A nanobody against a PaaI family thioesterase

The surface covered by this nanobody was a patch of beta strands and an adjoining loop on a PaaI family thioesterase from Paenibacillus, where aromatic side chains lay among charged ones. Nothing was assayed: every structure and every effect on binding was a model's prediction.

Target sequence: MMPPDSEDWARMEEKARSTFWGELGCEVESAEPGKAAVRLYCEERHLNMAGLVHGGVLASLMDNAMGLAVMLAFPGELLVTAQLNIHYLASSTGGWIRCDASMVHHSRRTATMQGHIYGDDGKLLAWASSAFRSTGSIAIKT

Starting binder: DVQLQESGGGLVQAGGSLRLSCAASGSEFSRMWTGWWRQAPGKEREFVARIARGDDTKLADSVKGRFTISIDSAENTLALQMNRLKPEDTAVYYCFAVDGSQYWGQGTQVTVSS

A model of the two together, with the target as the first chain:
């Protein structure tokens, strides 16, 4: 078990940039075992046809933030999203959005997560619960 | 939990200035997304200003050029400097913050007389 330091953190972020994380434009604001804040600047490409931030973008930000929190809480284990339930509470036309993810409960093979997405005006845009499930032990440094 | 307390409201003549403050306990403003909303009697709550990451600011069109938002990290306070006030700025002003949850102050009354 190794806590992230500045060099490990930078390497993790660089690798993530080449994945869907980077395609979406995610940026970490803070992260620790079981808790993460991830932000995203929503541009035209993140909008649906009505000019609002796409529900799929909100869901993706949730999954990314929760996944980061889970990954840090269970080093050396590969946990994947098993369930994501999202309540879309208000709309946004763009700009910064931030997901605050936190762990609610865990067992040997499952972590239960919650998340809140806020717009840059402080408005709560979405709330979610999620379950992450261990797929076995894989010693991959990510 | 984060607790927010506004101060600095009051009665002022049109053209005057007021400085609102919001004090926080339980967390630091520099780590939060924070700002101000206002609500005039009989109207819906409207966005005024916010500051993210300590220096990324946004103001509503109706207050651009007149209001300035800032954080004093040493005192852990959020400020809204309001200049050239107009009667239509009369409202209860609410401080908000986001840090895992959404927090709101109880509000401070600003009244601008003509």
């Amino acid at each position: 078990m190794m806590p992230p330091d500045s060099e490990d953190w930078a390497r993790m972020e660089e690798k993530a940039r080449s994945t869907f994380w980077g395609e979406l434009g995610c940026e970490v604001e803070s992260a620790e075992p079981g808790k993460a804040a991830v932000r995203l600047y929503c541009e035209e490409r993140h909008l649906n046809m009505a000019g609002l931030v796409h529900g799929g973008v909100l869901a993706s930000l949730m999954d990314n933030a929760m996944g980061l929190a889970v990954m840090l809480a269970f080093p050396g284990e590969l946990l994947v999203t098993a369930q994501l339930n999202i309540h879309y509470l208000a709309s946004s036309t763009g700009g910064w959005i931030r997901c605050d993810a936190s762990m609610v409960h865990h067992s040997r093979r499952t972590a239960t997560m919650q998340g809140h997405i806020y717009g840059d005006d402080g408005k709560l845009l979405a709330w979610a619960s999620s379950a992450f499930r261990s797929t076995g032990s894989i010693a991959i440094k990510t | 939990d984060v607790q927010l307390q506004e101060s600095g409201g009051g009665l002022v003549q049109a053209g005057g200035s007021l400085r609102l403050s919001c004090a926080a306990s339980g967390s630091e403003f520099s780590r939060m997304w924070t700002g101000w909303w206002r609500q005039a009697p009989g109207k819906e709550r409207e966005f005024v200003a916010r500051i993210a990451r300590g220096d990324d600011t946004k103001l509503a069109d109706s207050v651009k050029g007149r209001f300035t938002i800032s954080i004093d990290s040493a005192e852990n306070t959020l400020a809204l400097q309001m200049n050239r006030l107009k009667p239509e700025d009369t409202a209860v002003y609410y401080c908000f913050a986001v840090d895992g949850s959404q927090y709101w102050g109880q509000g401070t009354q600003v009244t601008v007389s003509s």

Numbering runs sequentially along each chain, not by an antibody scheme. All mutations were in the binder, and the starting design was the first running best.

The first step was R53W in CDR2, where the arginine lay against the like-charged target R39. Swapped into the running best, the change was predicted to impair binding. The variant could not be placed reliably, so contacts did not explain why removing an apparent repulsion hurt.

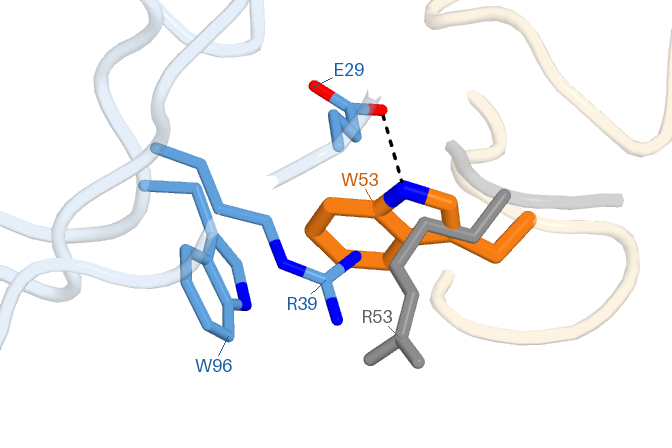
R53W near target E29, R39 and W96, with the old side chain gray, the new one orange and target residues blue. Here and below, any dashes link polar atoms that lie close in one sampled model; the text counts only contacts that most of the models share.

Next, F96M replaced a CDR3 ring that rested on target loop residues D121 and G122. Predicted affinity decreased relative to the running best. No dependable complex emerged, but a flat ring may cover this glycine-containing loop better than a flexible methionine.

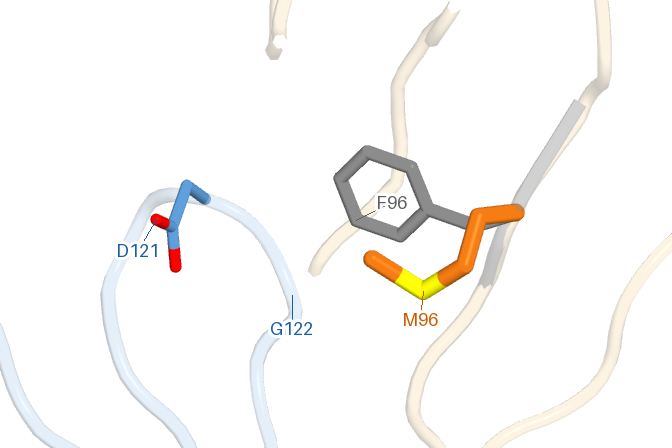
F96M laid onto the earlier design's pose, beside target D121 and G122.

G100Y/S101N altered CDR3, where the glycine grazed target R98, D100, H116 and Y118, and the serine grazed Y118. The pair left modelled binding about unchanged and was not kept. The tyrosine lay against target K35, A36 and D100, hydrogen bonding to the A36 backbone and, through its own backbone, to D100, while the asparagine stayed marginal. Added contacts thus brought no evident gain.

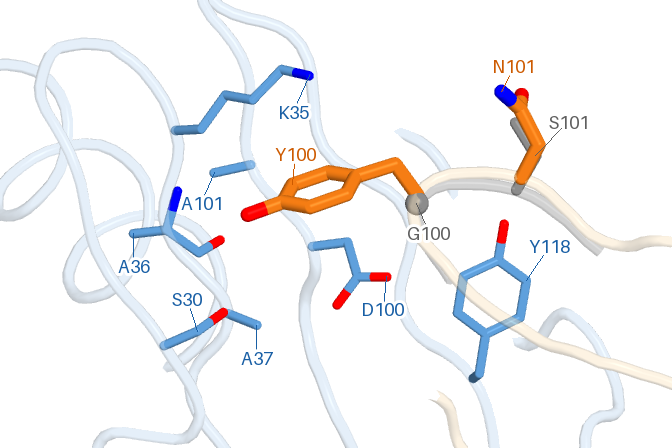
G100Y/S101N with target K35, A36, D100 and Y118.

V98I/Q102R changed two CDR3 residues that leaned on target Y118; the glutamine also hydrogen bonded to the target G122 backbone and, through its own backbone, to Y118. Together the mutations boosted predicted binding, and the variant became the running best. The arginine preserved the glutamine's contacts, the isoleucine additionally reached target G122, and the binder's G100 backbone gained a hydrogen bond to target D100, although binder W33 and W37 lost some packing. A snugger CDR3 may explain the gain, but neither mutation could be credited alone.

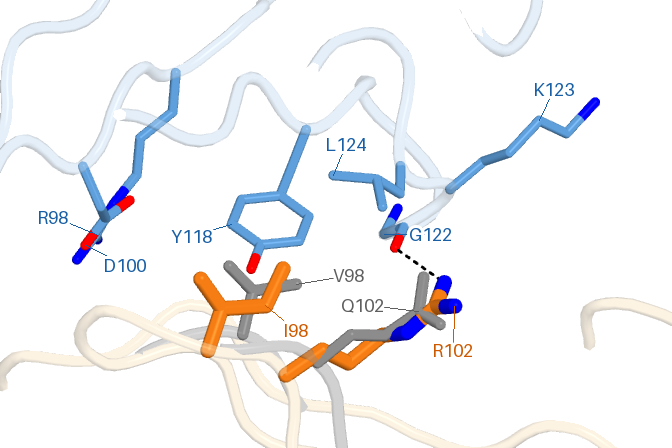
V98I/Q102R with target R98, D100, Y118 and G122.

W33L replaced a CDR1 tryptophan that hydrogen bonded to target E29 and lay across E29, W96, I97 and R98. Computed affinity fell far below that of the running best, and the binding geometry became uncertain. Leucine has no side-chain hydrogen bond donor and was probably too small to span these strands.

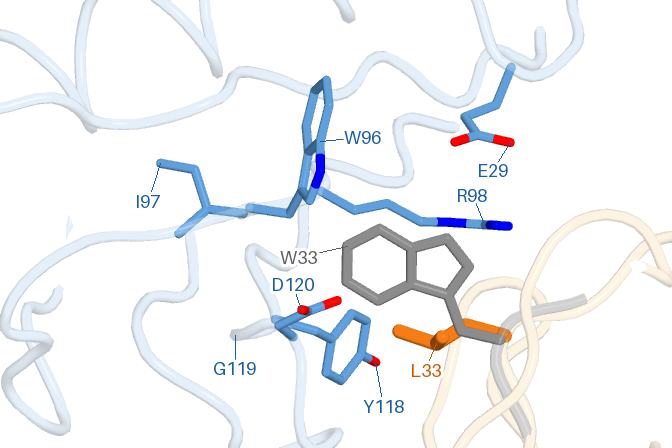
W33L with target E29, W96, I97 and R98.

In R53N/I98L, the arginine being replaced now formed a salt bridge with target E29, still near R39, and the isoleucine touched target Y118 and G122. The pair weakened predicted binding, with no trustworthy placement. Losing the salt bridge or shifting the aliphatic branch point could each have been responsible.

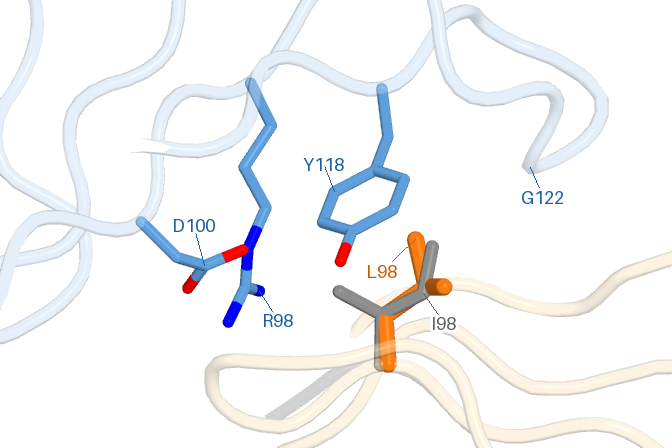
I98L with target R98, D100, Y118 and G122.

I98S/D99W changed that same isoleucine and a CDR3 aspartate that formed a salt bridge with target K35 while lying near the like-charged target D100. Introduced into the running best, the changes severely impaired modelled binding. The new contacts were unresolved; plausibly serine gave up nonpolar packing while tryptophan traded a charge pair for bulk.

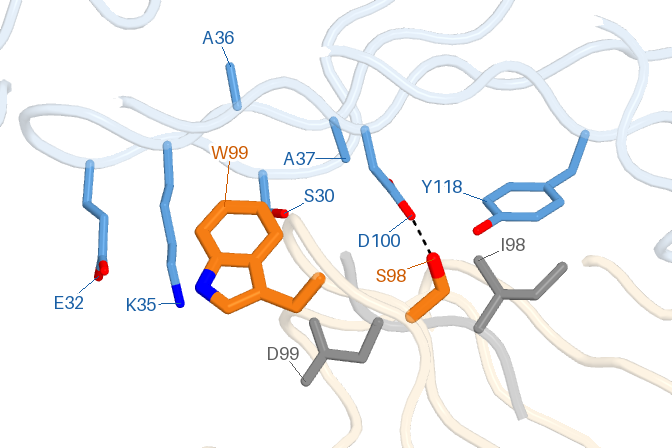
I98S/D99W with target K35, A36, D100 and Y118.

I98V/D99R restored the original valine beside target Y118 and reversed the charge facing target K35. Predicted affinity dropped sharply, and the model settled on no clear complex. Repulsion between arginine and that lysine was one possible cause, though the shorter valine may also have contributed.

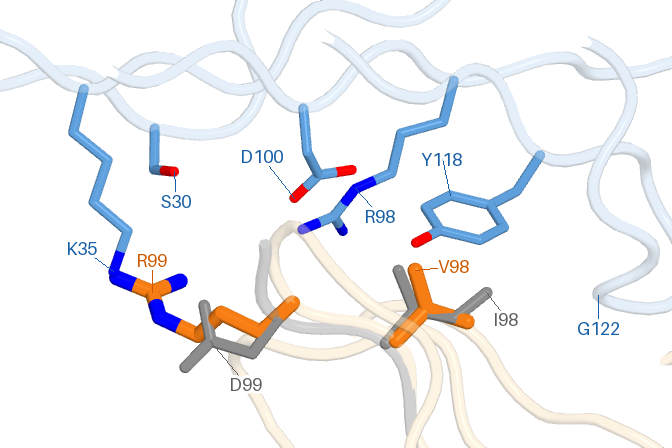
I98V/D99R laid onto the earlier design's pose, with target K35, D100, Y118 and G122.

W33L/D99R replaced both the tryptophan over the target strands and the aspartate paired with target K35. The combination greatly weakened computed binding and gave no reliable structure. Since W33L alone had been very costly, this step said little about D99R.

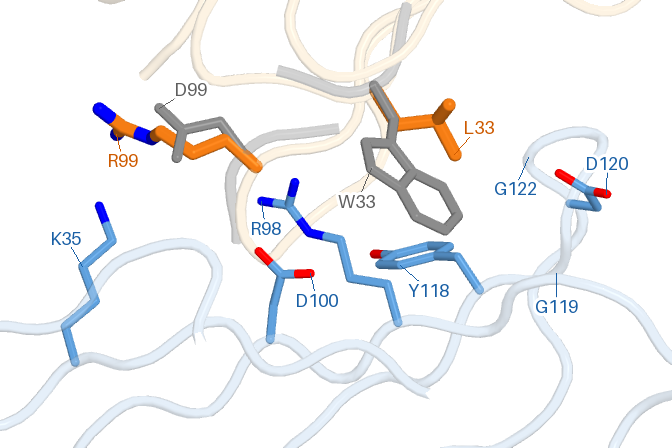
W33L/D99R laid onto the earlier design's pose, with target K35, R98, D100 and Y118.

K58N/S101N replaced a CDR2 lysine salt-bridged to target D120 and the serine at the edge of target Y118. Swapped in, the pair did not appreciably alter predicted binding and was set aside. Both asparagines made only glancing contact, and binder R53 lost its packing against target E29. The lysine's bridge appeared dispensable, perhaps because binder R50 also paired with target D120.

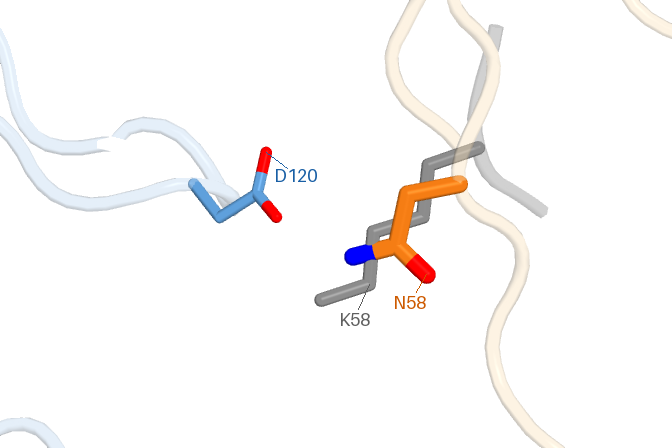
K58N beside target D120.

R50T/K58A changed both CDR2 partners of target D120, including the arginine that also hydrogen bonded to its backbone. Expected affinity decreased steeply, and the variant had no convincing placement. Set beside the previous step, this suggested that the aspartate needed a positive partner, probably R50 above all, although R50T was not tried alone.

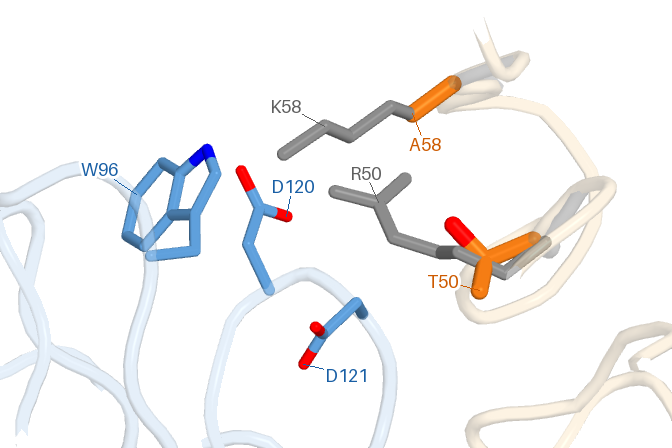
R50T/K58A laid onto the earlier design's pose, with target W96, D120 and D121.

A52L enlarged a CDR2 alanine that had no consistent contact with the target. It greatly strengthened predicted binding and joined V98I/Q102R in the running best. The leucine reached target W96 and D120, and binder W33 regained contact with target R39, G119 and D120. Binder R50 lost its hydrogen bond to the target backbone, K58 lost its salt bridge, and R53 was no longer close to target R39. Filling unused space with a nonpolar side chain apparently outweighed the polar losses.

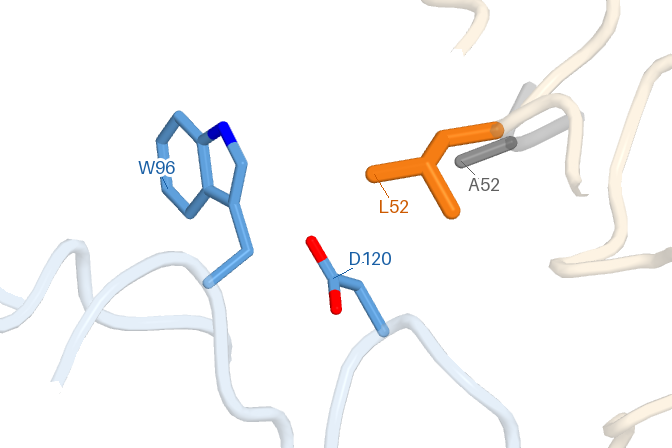
A52L with target W96 and D120.

D56E/F96M changed a CDR2 aspartate that brushed target W96 and the phenylalanine over target D121 and G122. In the running best, these changes impaired modelled binding. The glutamate hydrogen bonded to target W96 and binder R50 and K58 recovered their lost bonds, but the methionine scarcely reached the loop and binder I98 lost contact with target R98. F96M was the likelier cause, having hurt on its own earlier.

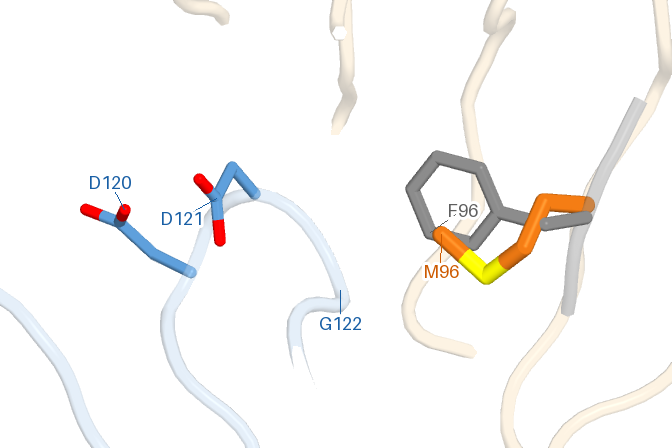
F96M with target D120, D121 and G122.

W33M/I98S replaced the tryptophan, now stretching from target E29 to D120, and the isoleucine against target R98 and Y118. Predicted affinity was far lower than for the running best, with no secure binding mode. Both mutations shrank side chains over the strands, probably removing much of the buried surface.

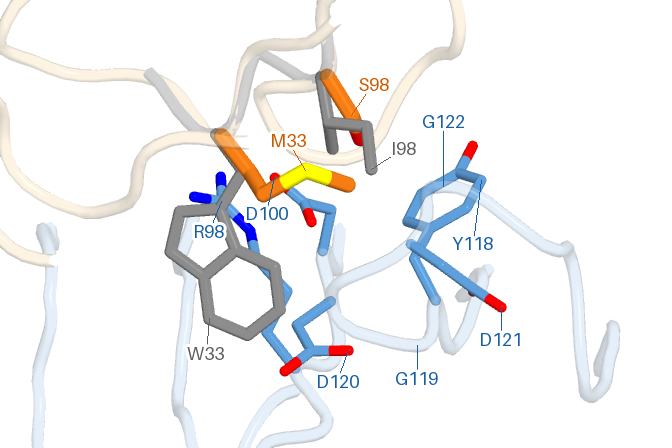
W33M/I98S laid onto the earlier design's pose, with target R98, Y118, G119 and D120.

F96M/R102S changed the ring on the target loop and the arginine that engaged target Y118 and the G122 backbone. The pair weakened computed binding drastically, leaving the contacts undetermined. The loss exceeded that of F96M in the starting design, hinting that serine was too short to cover the tyrosine.

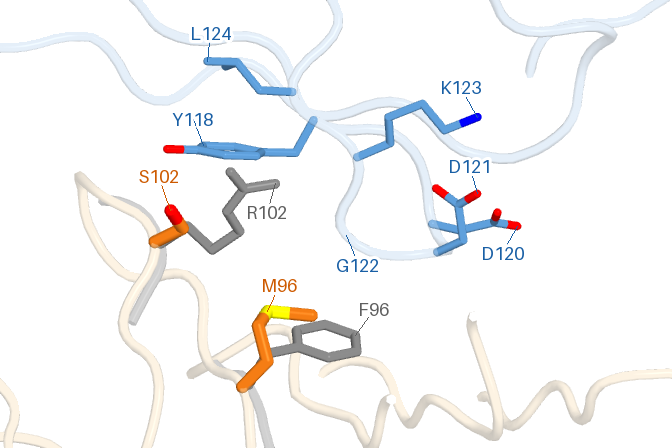
F96M/R102S with target Y118, D121, G122 and K123.

F96L put a branched aliphatic side chain in place of the ring over target D121 and G122. This single swap was predicted to impair binding severely. Leucine only skimmed those residues, and the interface loosened elsewhere: binder W33 lost packing with target E29, I98 with target R98, and R102 its backbone hydrogen bond to target Y118. As with methionine, hydrophobicity seemed insufficient without the ring's reach and flatness.

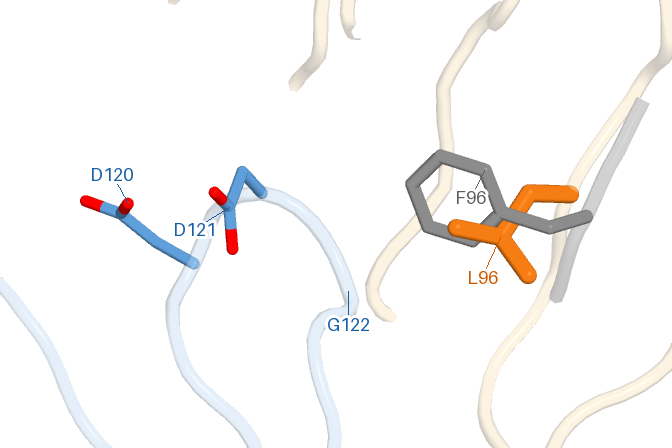
F96L with target D120, D121 and G122.

R53T shortened an arginine that by now only brushed target E29. Predicted affinity roughly matched the running best, which was retained. The threonine sat against target E29 and hydrogen bonded to it, and binder R102 gained packing with target G122. A small polar residue apparently sufficed here; tryptophan and asparagine had been tried before A52L, when the arginine was more engaged.

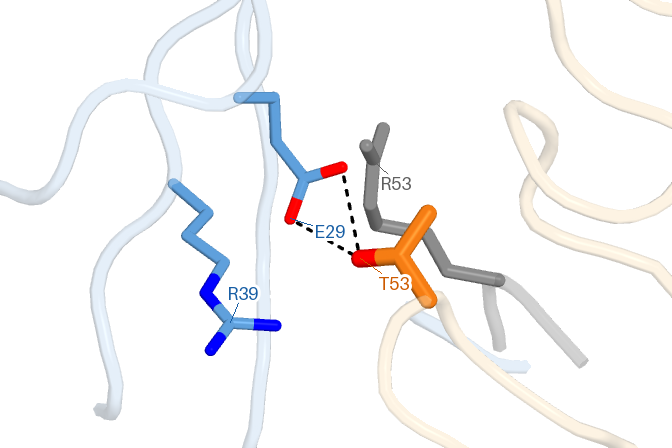
R53T with target E29 and R39.

R50Y/R102F put aromatic rings in place of the arginine paired with target D120 and the arginine against target Y118 and G122. The pair greatly weakened predicted binding, and no credible complex was obtained. Loss of the salt bridge would fit the R50T/K58A result, but the two mutations were not separated.

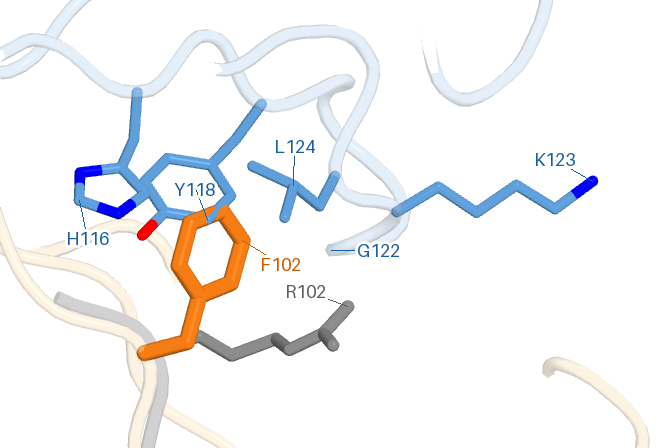
R102F laid onto the earlier design's pose, with target H116, Y118, G122 and L124.

The best design overall carried A52L/V98I/Q102R. It was predicted to bind far better than the start, with a confidently modelled interface.

Final binder: DVQLQESGGGLVQAGGSLRLSCAASGSEFSRMWTGWWRQAPGKEREFVARILRGDDTKLADSVKGRFTISIDSAENTLALQMNRLKPEDTAVYYCFAIDGSRYWGQGTQVTVSS

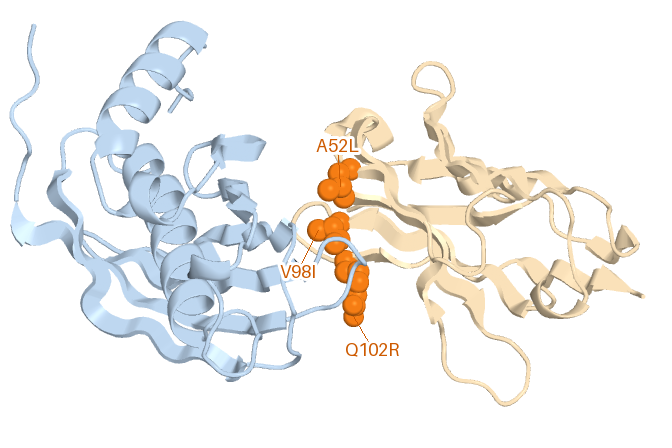
The whole final complex, with the target pale blue, the binder pale orange and the side chains that differ from the start as orange spheres.

The predictions for this target favored a binder with tryptophan at 33, spanning the strands and hydrogen bonding to target E29, and phenylalanine at 96, covering target D121 and G122. Leucine at binder 52, against target W96 and D120, gave the clearest single gain. Arginine at 50 as the partner of target D120, and isoleucine at 98 with arginine at 102 around target Y118, were also favored, though only on evidence from paired mutations. Binder framework residues W37 and F47 contacted target D121 but were never varied.

Binder positions 58, 100 and 101 tolerated some changes without predicted benefit, as did threonine at 53. The predictions argued against smaller nonaromatic residues at 33 or 96 and tryptophan at 53 and, less directly, against serine at 98 or 102 and giving up the charge of R50 or D99. On the whole, they favored keeping the aromatic anchors and filling the space beside them over adding contacts at the rim.